# Nanobody substitutions at the interface with Alba

The target is Alba, a DNA/RNA-binding protein from Nitrososphaerota.

Target sequence: MLNDETYEPQGHEQTEKSDESIVYIGNDPVMQSALEVLSILGNKKKITIKSKGNSIPNAVAVANIITEKMLNGNSKVEKINLDTDAAAGIGRMTSTIEIILLKI

Starting nanobody, numbered sequentially along the chain: QVQLQESGGGLVQAGGSLRLSCAASGFTSSSIFEGWYRQAPGKEREFVALILRSGDNVYADSVKGRFTISRDNAKNTVYLQMNSLKPEDTAVYYCARWVEIGGSIYDYWGQGTQVTVSS

Predicted complex (target, then binder):
């Protein structure tokens, strides 16, 4: 269970929850998704782009457009996480990606 | 023919101000967003500021608080007000415009205007 909206401090105070943002990339047009990311980076220093399966190429395209065109010289890919989402009960596996972008 | 024309560049002393203008002509479609980029000698072109159709603005951290992007839709012109200029702001400044035509997205660029900030 993802607990983004109730991310509670575990023994110390959580101070920068508003600086972390997550955008899920599906099958919307790449430029539409890129503009959403760009709007968030107007007020945030970091954004995580998440995607899976057939939408992974779109997520990569969004990250490239941001870092190579829209915010060229003022953004970078901090980290890329690759993983597998194994659906319960069926044995079906789906590739997942997280791309972490920084505004610099 | 579509055209973006920058103006307002020049030589200014550190701490001074300049206002760049980008006049658009020949476009039949409204922009998705417009922006300013700059390229210093020996460096890659880098983002400076942009304004979305929604009116939201995004700035490079190095210029935030000193530069302001704005748009005059009646004149089809985008401005960059540059205050508290520093020598590291020296560059050729380009305006750019993204438009949608027939379901495709195109980016157009001006020819650039030189800004030189002396110590």
């Amino acid at each position: 269970m993802l607990n983004d909206e109730t991310y509670e401090p575990q023994g110390h105070e959580q101070t920068e929850k508003s600086d972390e943002s997550i955008v899920y990339i599906g099958n919307d047009p790449v430029m539409q998704s890129a503009l959403e990311v760009l709007s968030i980076l107007g007020n945030k220093k970091k954004i995580t782009i998440k995607s899976k399966g057939n939408s992974i190429p779109n997520a990569v395209a969004v990250a490239n457009i941001i870092t190579e065109k829209m915010l060229n010289g003022n953004s970078k890919v901090e980290k890329i996480n690759l993983d597998t989402d194994a659906a319960a009960g069926i044995g079906r596996m789906t590739s997942t990606i997280e791309i972490i972008l920084l505004k610099i | 023919q579509v055209q973006l024309q920058e103006s307002g560049g020049g030589l200014v002393q550190a701490g001074g101000s300049l206002r760049l203008s980008c006049a658009a002509s020949g476009f039949t479609s409204s922009s998705i967003f417009e922006g300013w980029y700059r390229q210093a000698p020996g460096k890659e072109r880098e983002f400076v500021a942009l304004i979305l159709r929604s009116g939201d603005n995004v700035y490079a951290d190095s210029v935030k608080g000193r530069f302001t992007i704005s748009r005059d839709n009646a004149k089809n012109t985008v401005y960059l007000q540059m205050n508290s200029l520093k020598p590291e702001d020296t560059a050729v400044y380009y305006c750019a415009r993204w438009v949608e035509i027939g379901g495709s997205i195109y980016d157009y660029w001006g020819q650039g205007t030189q800004v030189t900030v002396s110590s």

All structures and effects on binding described here are computed from a model of the complex, and none is measured.

## CDR2 and the contacts around target M31 and L35

In the binder's CDR2, L50 rests against target L38. Would you expect L50Y to loosen the binder's hold relative to the reference, meaning the best design so far, here the starting nanobody?

Prediction: Yes, the predicted hold loosens. The design has no reliable placement on the target, so its contacts cannot be read. Tyrosine's ring and hydroxyl may be too bulky or too polar for this site.

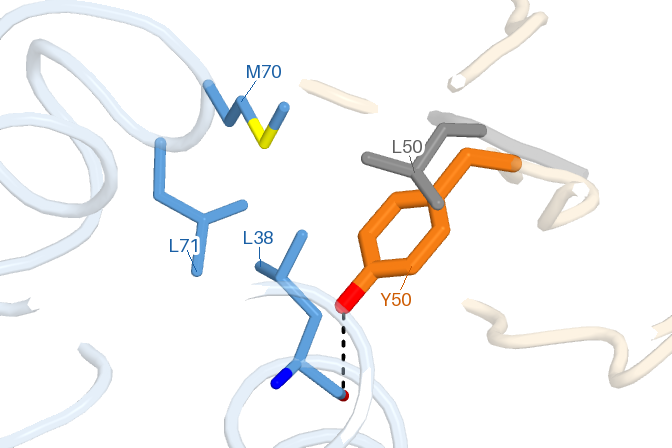
L50Y near target L38, M70 and L71, with the old side chain in gray, the new one in orange and target residues in blue. These views use one predicted model apiece and draw its polar contacts as dashes; only those that persist from model to model count as bonds in the text.

I32, in the binder's CDR1, touches target L35. What happens to binding with I32M?

Prediction: It likely stays put, and the reference is unchanged. Methionine reaches target M31 as well as L35, but the cost of ordering its flexible side chain may cancel the benefit of that contact.

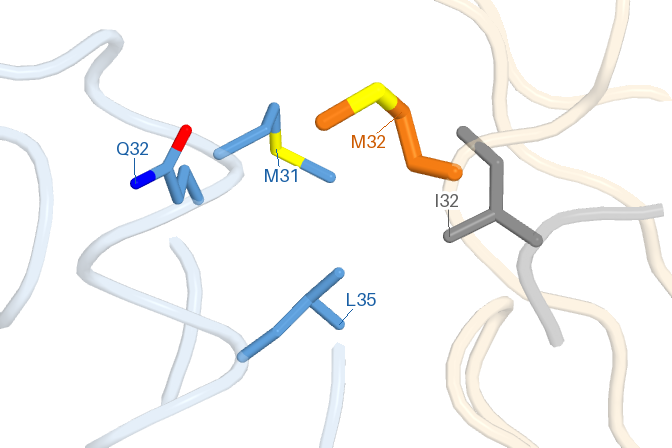
I32M with target M31, Q32 and L35.

The binder's CDR3 residue I105 lies against target M31. Should you prioritize I105V when choosing which binders to make?

Prediction: Yes, predicted binding rises greatly, and this design becomes the reference. Valine still touches target M31. Elsewhere, binder Y59 and D61 gain backbone hydrogen bonds to target K103 and I104 respectively, and binder W98 meets target K69, while binder F33 and F47 lose packing against target L35 and N74. Trimming one carbon may let the whole nanobody settle into a better position.

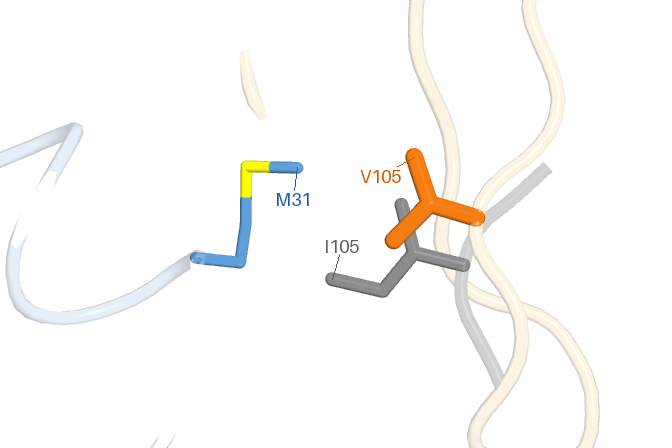
I105V beside target M31.

## The surface around target L38, M70 and K103

L50I swaps the binder leucine that touches target L38 for its isomer. Does this design bind more tightly than the reference?

Prediction: No, modelled binding is far weaker. Isoleucine touches target L38 and M70, but a salt bridge between binder D61 and target K45 disappears. Branching next to the backbone may shift how CDR2 sits, even though size and hydrophobicity are preserved.

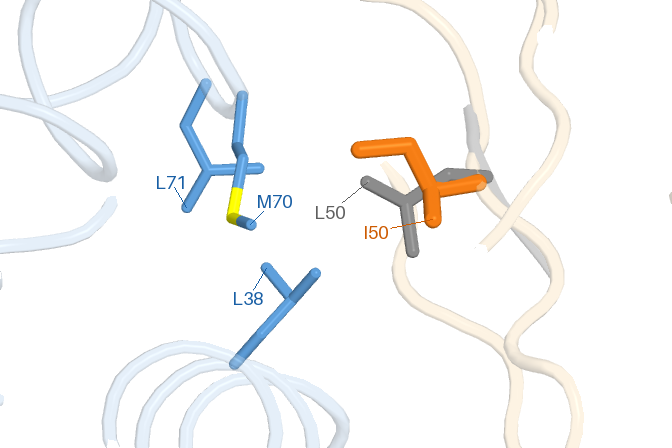
L50I with target L38, M70 and L71.

Binder V58, in CDR2, nestles against target L41, G42 and K103. True or false: V58T would outperform the reference in binding the target.

Prediction: False, it is expected to underperform by a wide margin. Threonine only grazes those residues and target L38 and L71. Binder L52 also loses target L38, and binder D61 loses its backbone bond to target I104. Threonine has nearly valine's shape, so the likely problem is a hydroxyl in largely nonpolar surroundings.

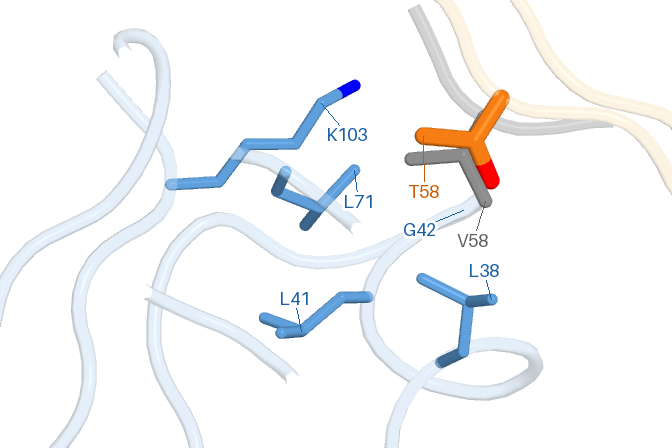
V58T among target L38, L41, G42, L71 and K103.

The binder's CDR1 residue F33 leans on target M70. True or false: with F33W, the binder no longer binds as well as the reference.

Prediction: True, it is predicted to bind much less well. No dependable bound arrangement emerges. Tryptophan's double ring may need more room than the site offers.

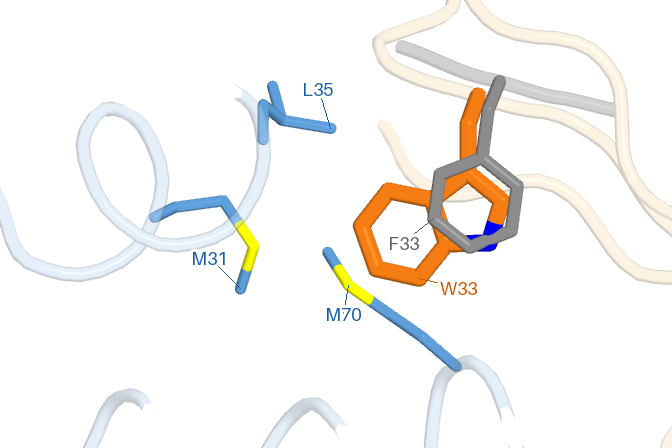
F33W with target M31, L35 and M70.

Binder Y59, in CDR2, uses its backbone to hydrogen-bond with target K103. Would you expect Y59M to loosen the binder's hold?

Prediction: Yes, the modelled hold loosens. Methionine keeps that bond, but binder D61 loses its backbone bond to target I104, and binder W98 parts from target M31. The tyrosine ring may help indirectly, by supporting the shape of the binder.

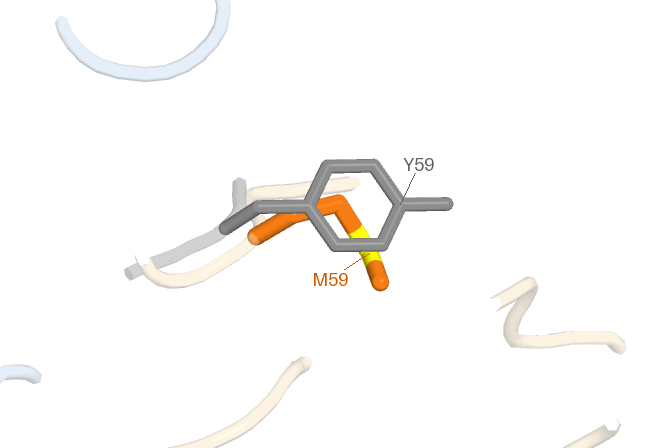
Y59M, with no target residue close enough to be drawn.

V58L lengthens the binder side chain that meets target L41, G42 and K103. What happens to binding?

Prediction: It likely drops sharply. Leucine keeps target L41 and G42 but trades K103 for L38. Binder D61 loses its backbone bond to target I104, although binder D107 gains a salt bridge to target K69. The extra bulk may push the neighbouring binder backbone out of position.

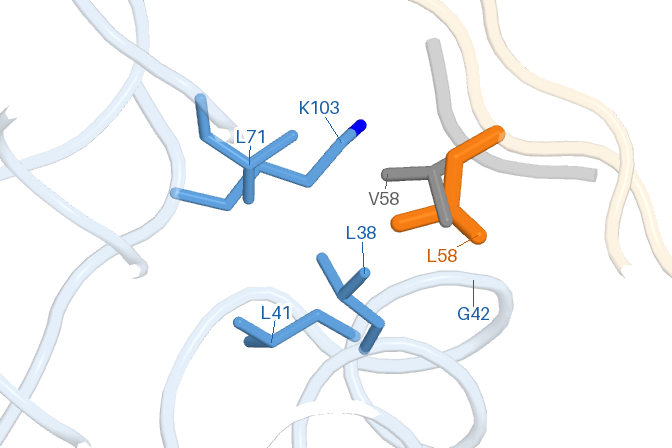
V58L among target L38, L41, G42, L71 and K103.

L50W puts tryptophan where the binder's leucine contacts target L38. Should you prioritize this design?

Prediction: No, deprioritize it, as computed binding falls steeply. The nanobody cannot be placed with confidence. Together with the tyrosine result, this suggests that position 50 has too little space for a large aromatic ring.

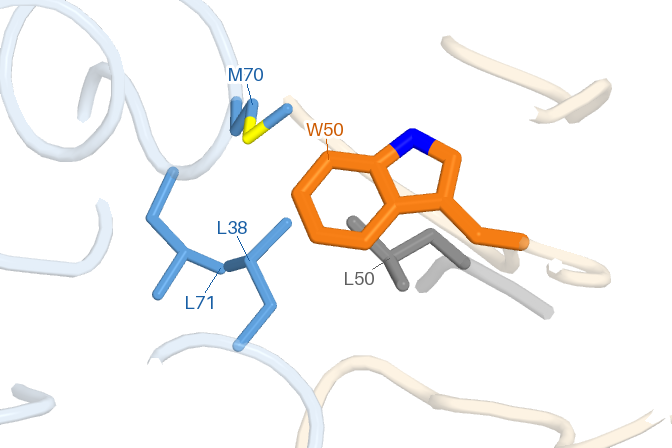
L50W with target L38, M70 and L71.

## Around target S39 and K69

In the binder's CDR2, L52 lies across target L38 and S39. Does the L52E design bind more tightly than the reference?

Prediction: No, binding is predicted to be far weaker, and the bound geometry is uncertain. Glutamate would bring a charge against the target's leucine, probably giving up water without gaining a partner.

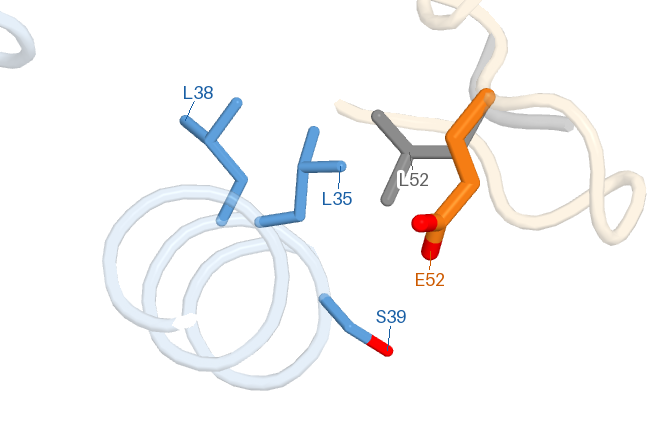
L52E laid onto the earlier design's pose, with target L35, L38 and S39.

Binder D56, also in CDR2, hydrogen-bonds to target S39. True or false: D56N would outperform the reference.

Prediction: False, it is expected to fall far short. Asparagine only brushes target S39. Binder Y59 loses its bond to target K103, and binder W98 loses contact with target M31. The neutral amide is close to aspartate in size but is probably a poorer acceptor for the serine hydroxyl.

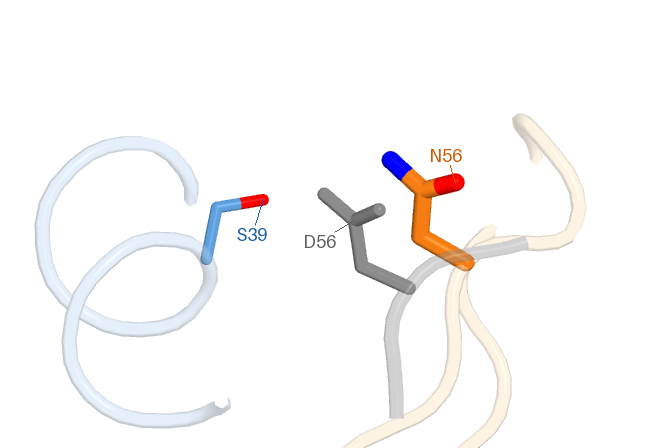
D56N beside target S39.

D107, in the binder's CDR3, makes no lasting contact with the target. True or false: with D107E, the binder no longer binds as well as the reference.

Prediction: False, it is predicted to bind better, and D107E joins I105V in the reference. Glutamate forms a salt bridge with target K69. The charge is the same, so the extra methylene group probably supplies the reach needed for a steady pairing.

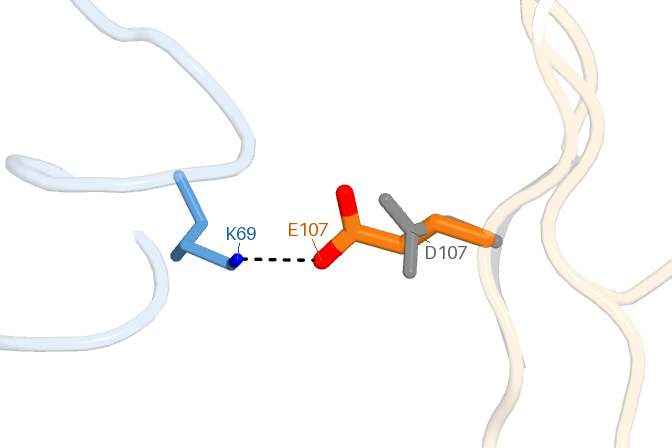
D107E beside target K69.

## CDR1 and CDR2 along the target's helices

In the current reference, binder V58 touches target G42 and K103. Would you expect V58Y to loosen the hold?

Prediction: Yes, the computed hold loosens greatly. Tyrosine lies against target L38 and S39 instead, and binder L52 loses its contacts with both. The ring appears to displace a neighbour from surface that was already covered.

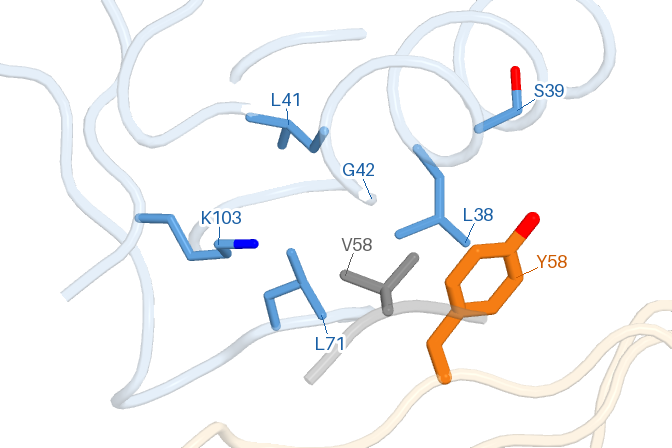
V58Y among target L38, S39, L41, G42, L71 and K103.

F33Y adds a hydroxyl to the binder ring that rests on target M70. What happens to binding?

Prediction: It likely goes down a long way. Tyrosine still touches target M70, and binder F47 gains packing against target N74, so the contacts do not explain the loss. One possibility is that the hydroxyl is buried without a partner.

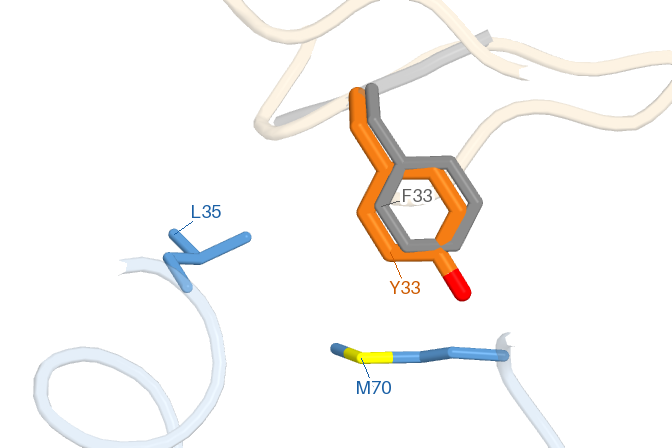
F33Y with target L35 and M70.

V58E places an acidic side chain where the binder's valine meets target G42 and K103. Should this design be a priority?

Prediction: No, predicted binding falls heavily. Glutamate keeps target G42 and forms a salt bridge with target K103, but that lysine loses its salt bridge to binder D61 and its hydrogen bond to binder Y59. Binder Y37 also loses packing against target M70. The new ion pair seems to come at the expense of existing interactions.

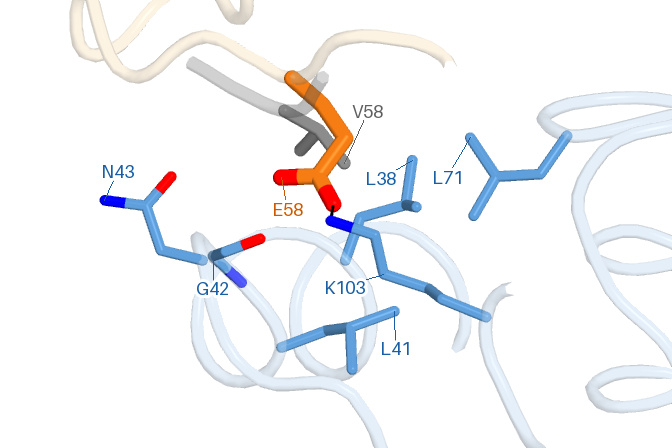
V58E among target L38, L41, G42, N43, L71 and K103.

D56H replaces the binder aspartate that hydrogen-bonds to target S39. Does this design bind more tightly than the reference?

Prediction: No, modelled binding is much weaker. Histidine touches target S39 without the hydrogen bond, and binder D61 loses its salt bridge to target K45. Simple contact is apparently a poor replacement for the carboxylate's bond.

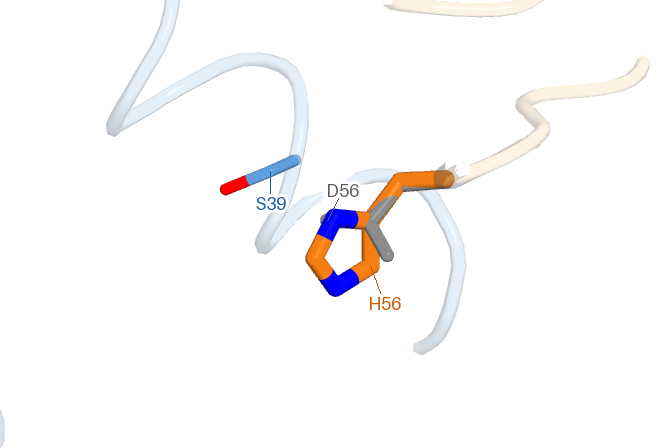
D56H beside target S39.

L52K puts a positive charge where the binder's leucine covers target L38 and S39. True or false: this design would outperform the reference.

Prediction: False, it is expected to do far worse, and it has no well-defined position on the target. Since both charges fare badly, position 52 probably needs a nonpolar side chain.

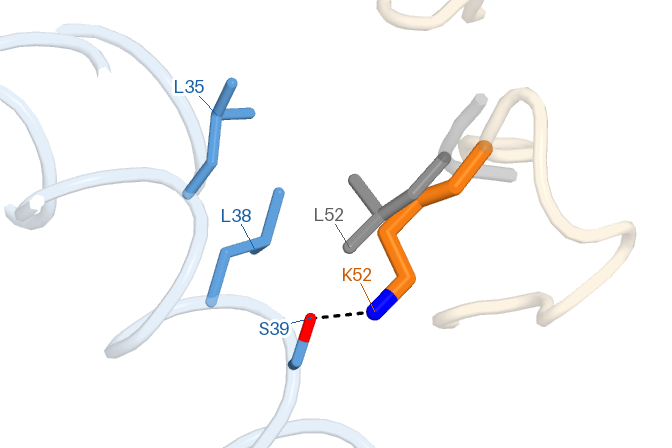
L52K with target L35, L38 and S39.

I32L moves the branch point of the binder side chain that touches target L35. True or false: with this substitution, the binder no longer binds as well as the reference.

Prediction: False, predicted binding improves, and I32L is carried into the reference. Leucine touches target M31 and L35, and binder V58 regains target L41. Methionine reaches the same two residues in the starting design without benefit, so reach alone is unlikely to be the reason. Leucine's less flexible shape may fit better, though the intervening substitutions could also matter.

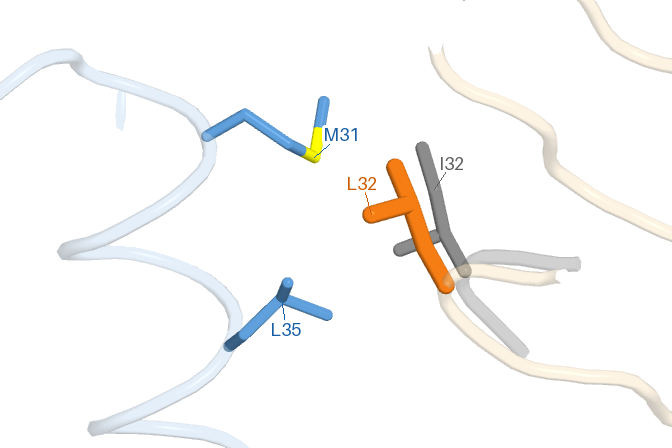
I32L with target M31 and L35.

D56L sets a nonpolar side chain where the binder's aspartate bonds to target S39. Would you expect it to loosen the hold?

Prediction: Yes, the predicted hold loosens, and the reference stands. Leucine rests against target S39 but its side chain cannot hydrogen-bond, and binder V58 loses target L41. As with asparagine and histidine, the missing bond to the serine is the likely cost.

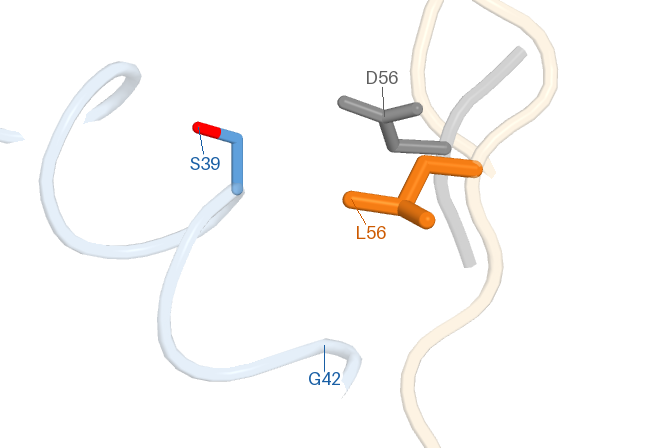
D56L with target S39 and G42.

## The interface as a whole

The best design combines I32L+I105V+D107E. It is predicted to bind far better than the starting nanobody, and its interface is modelled with confidence.

Final sequence: QVQLQESGGGLVQAGGSLRLSCAASGFTSSSLFEGWYRQAPGKEREFVALILRSGDNVYADSVKGRFTISRDNAKNTVYLQMNSLKPEDTAVYYCARWVEIGGSVYEYWGQGTQVTVSS

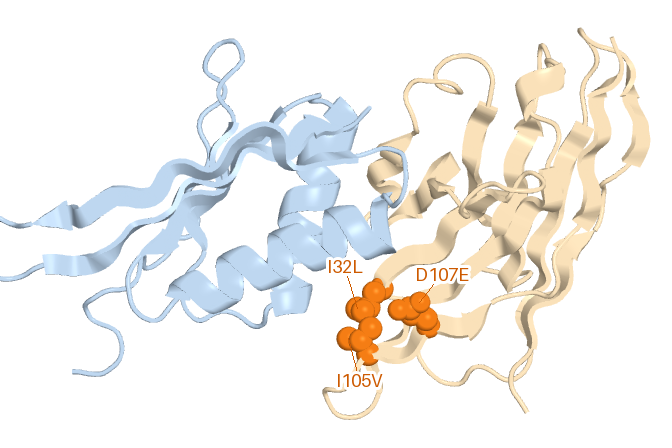
The final complex, with the target in pale blue, the binder in pale orange and side chains that differ from the start as orange spheres.

Against Alba's helices, the predictions favor closely fitted nonpolar side chains. These are binder L32 on target M31 and L35, binder V105 on target M31, binder F33 on target M70, binder L50 and L52 on target L38, and binder V58 beside target L41 and G42.

At the polar sites, they favor aspartate at binder position 56 for target S39, and glutamate at 107 to reach target K69. Tyrosine is preferred to methionine at binder position 59, although its contact is through the backbone. Binder W98 and the framework residues Y37, R45, F47, A60 and D61 also carry the modelled interface, but their alternatives are untested.

The predictions argue against large rings or isoleucine at binder position 50, charge at 52, larger or more polar residues at 33 and 58, and loss of the carboxylate at 56. They also discourage gaining a new contact by displacing one the binder already makes.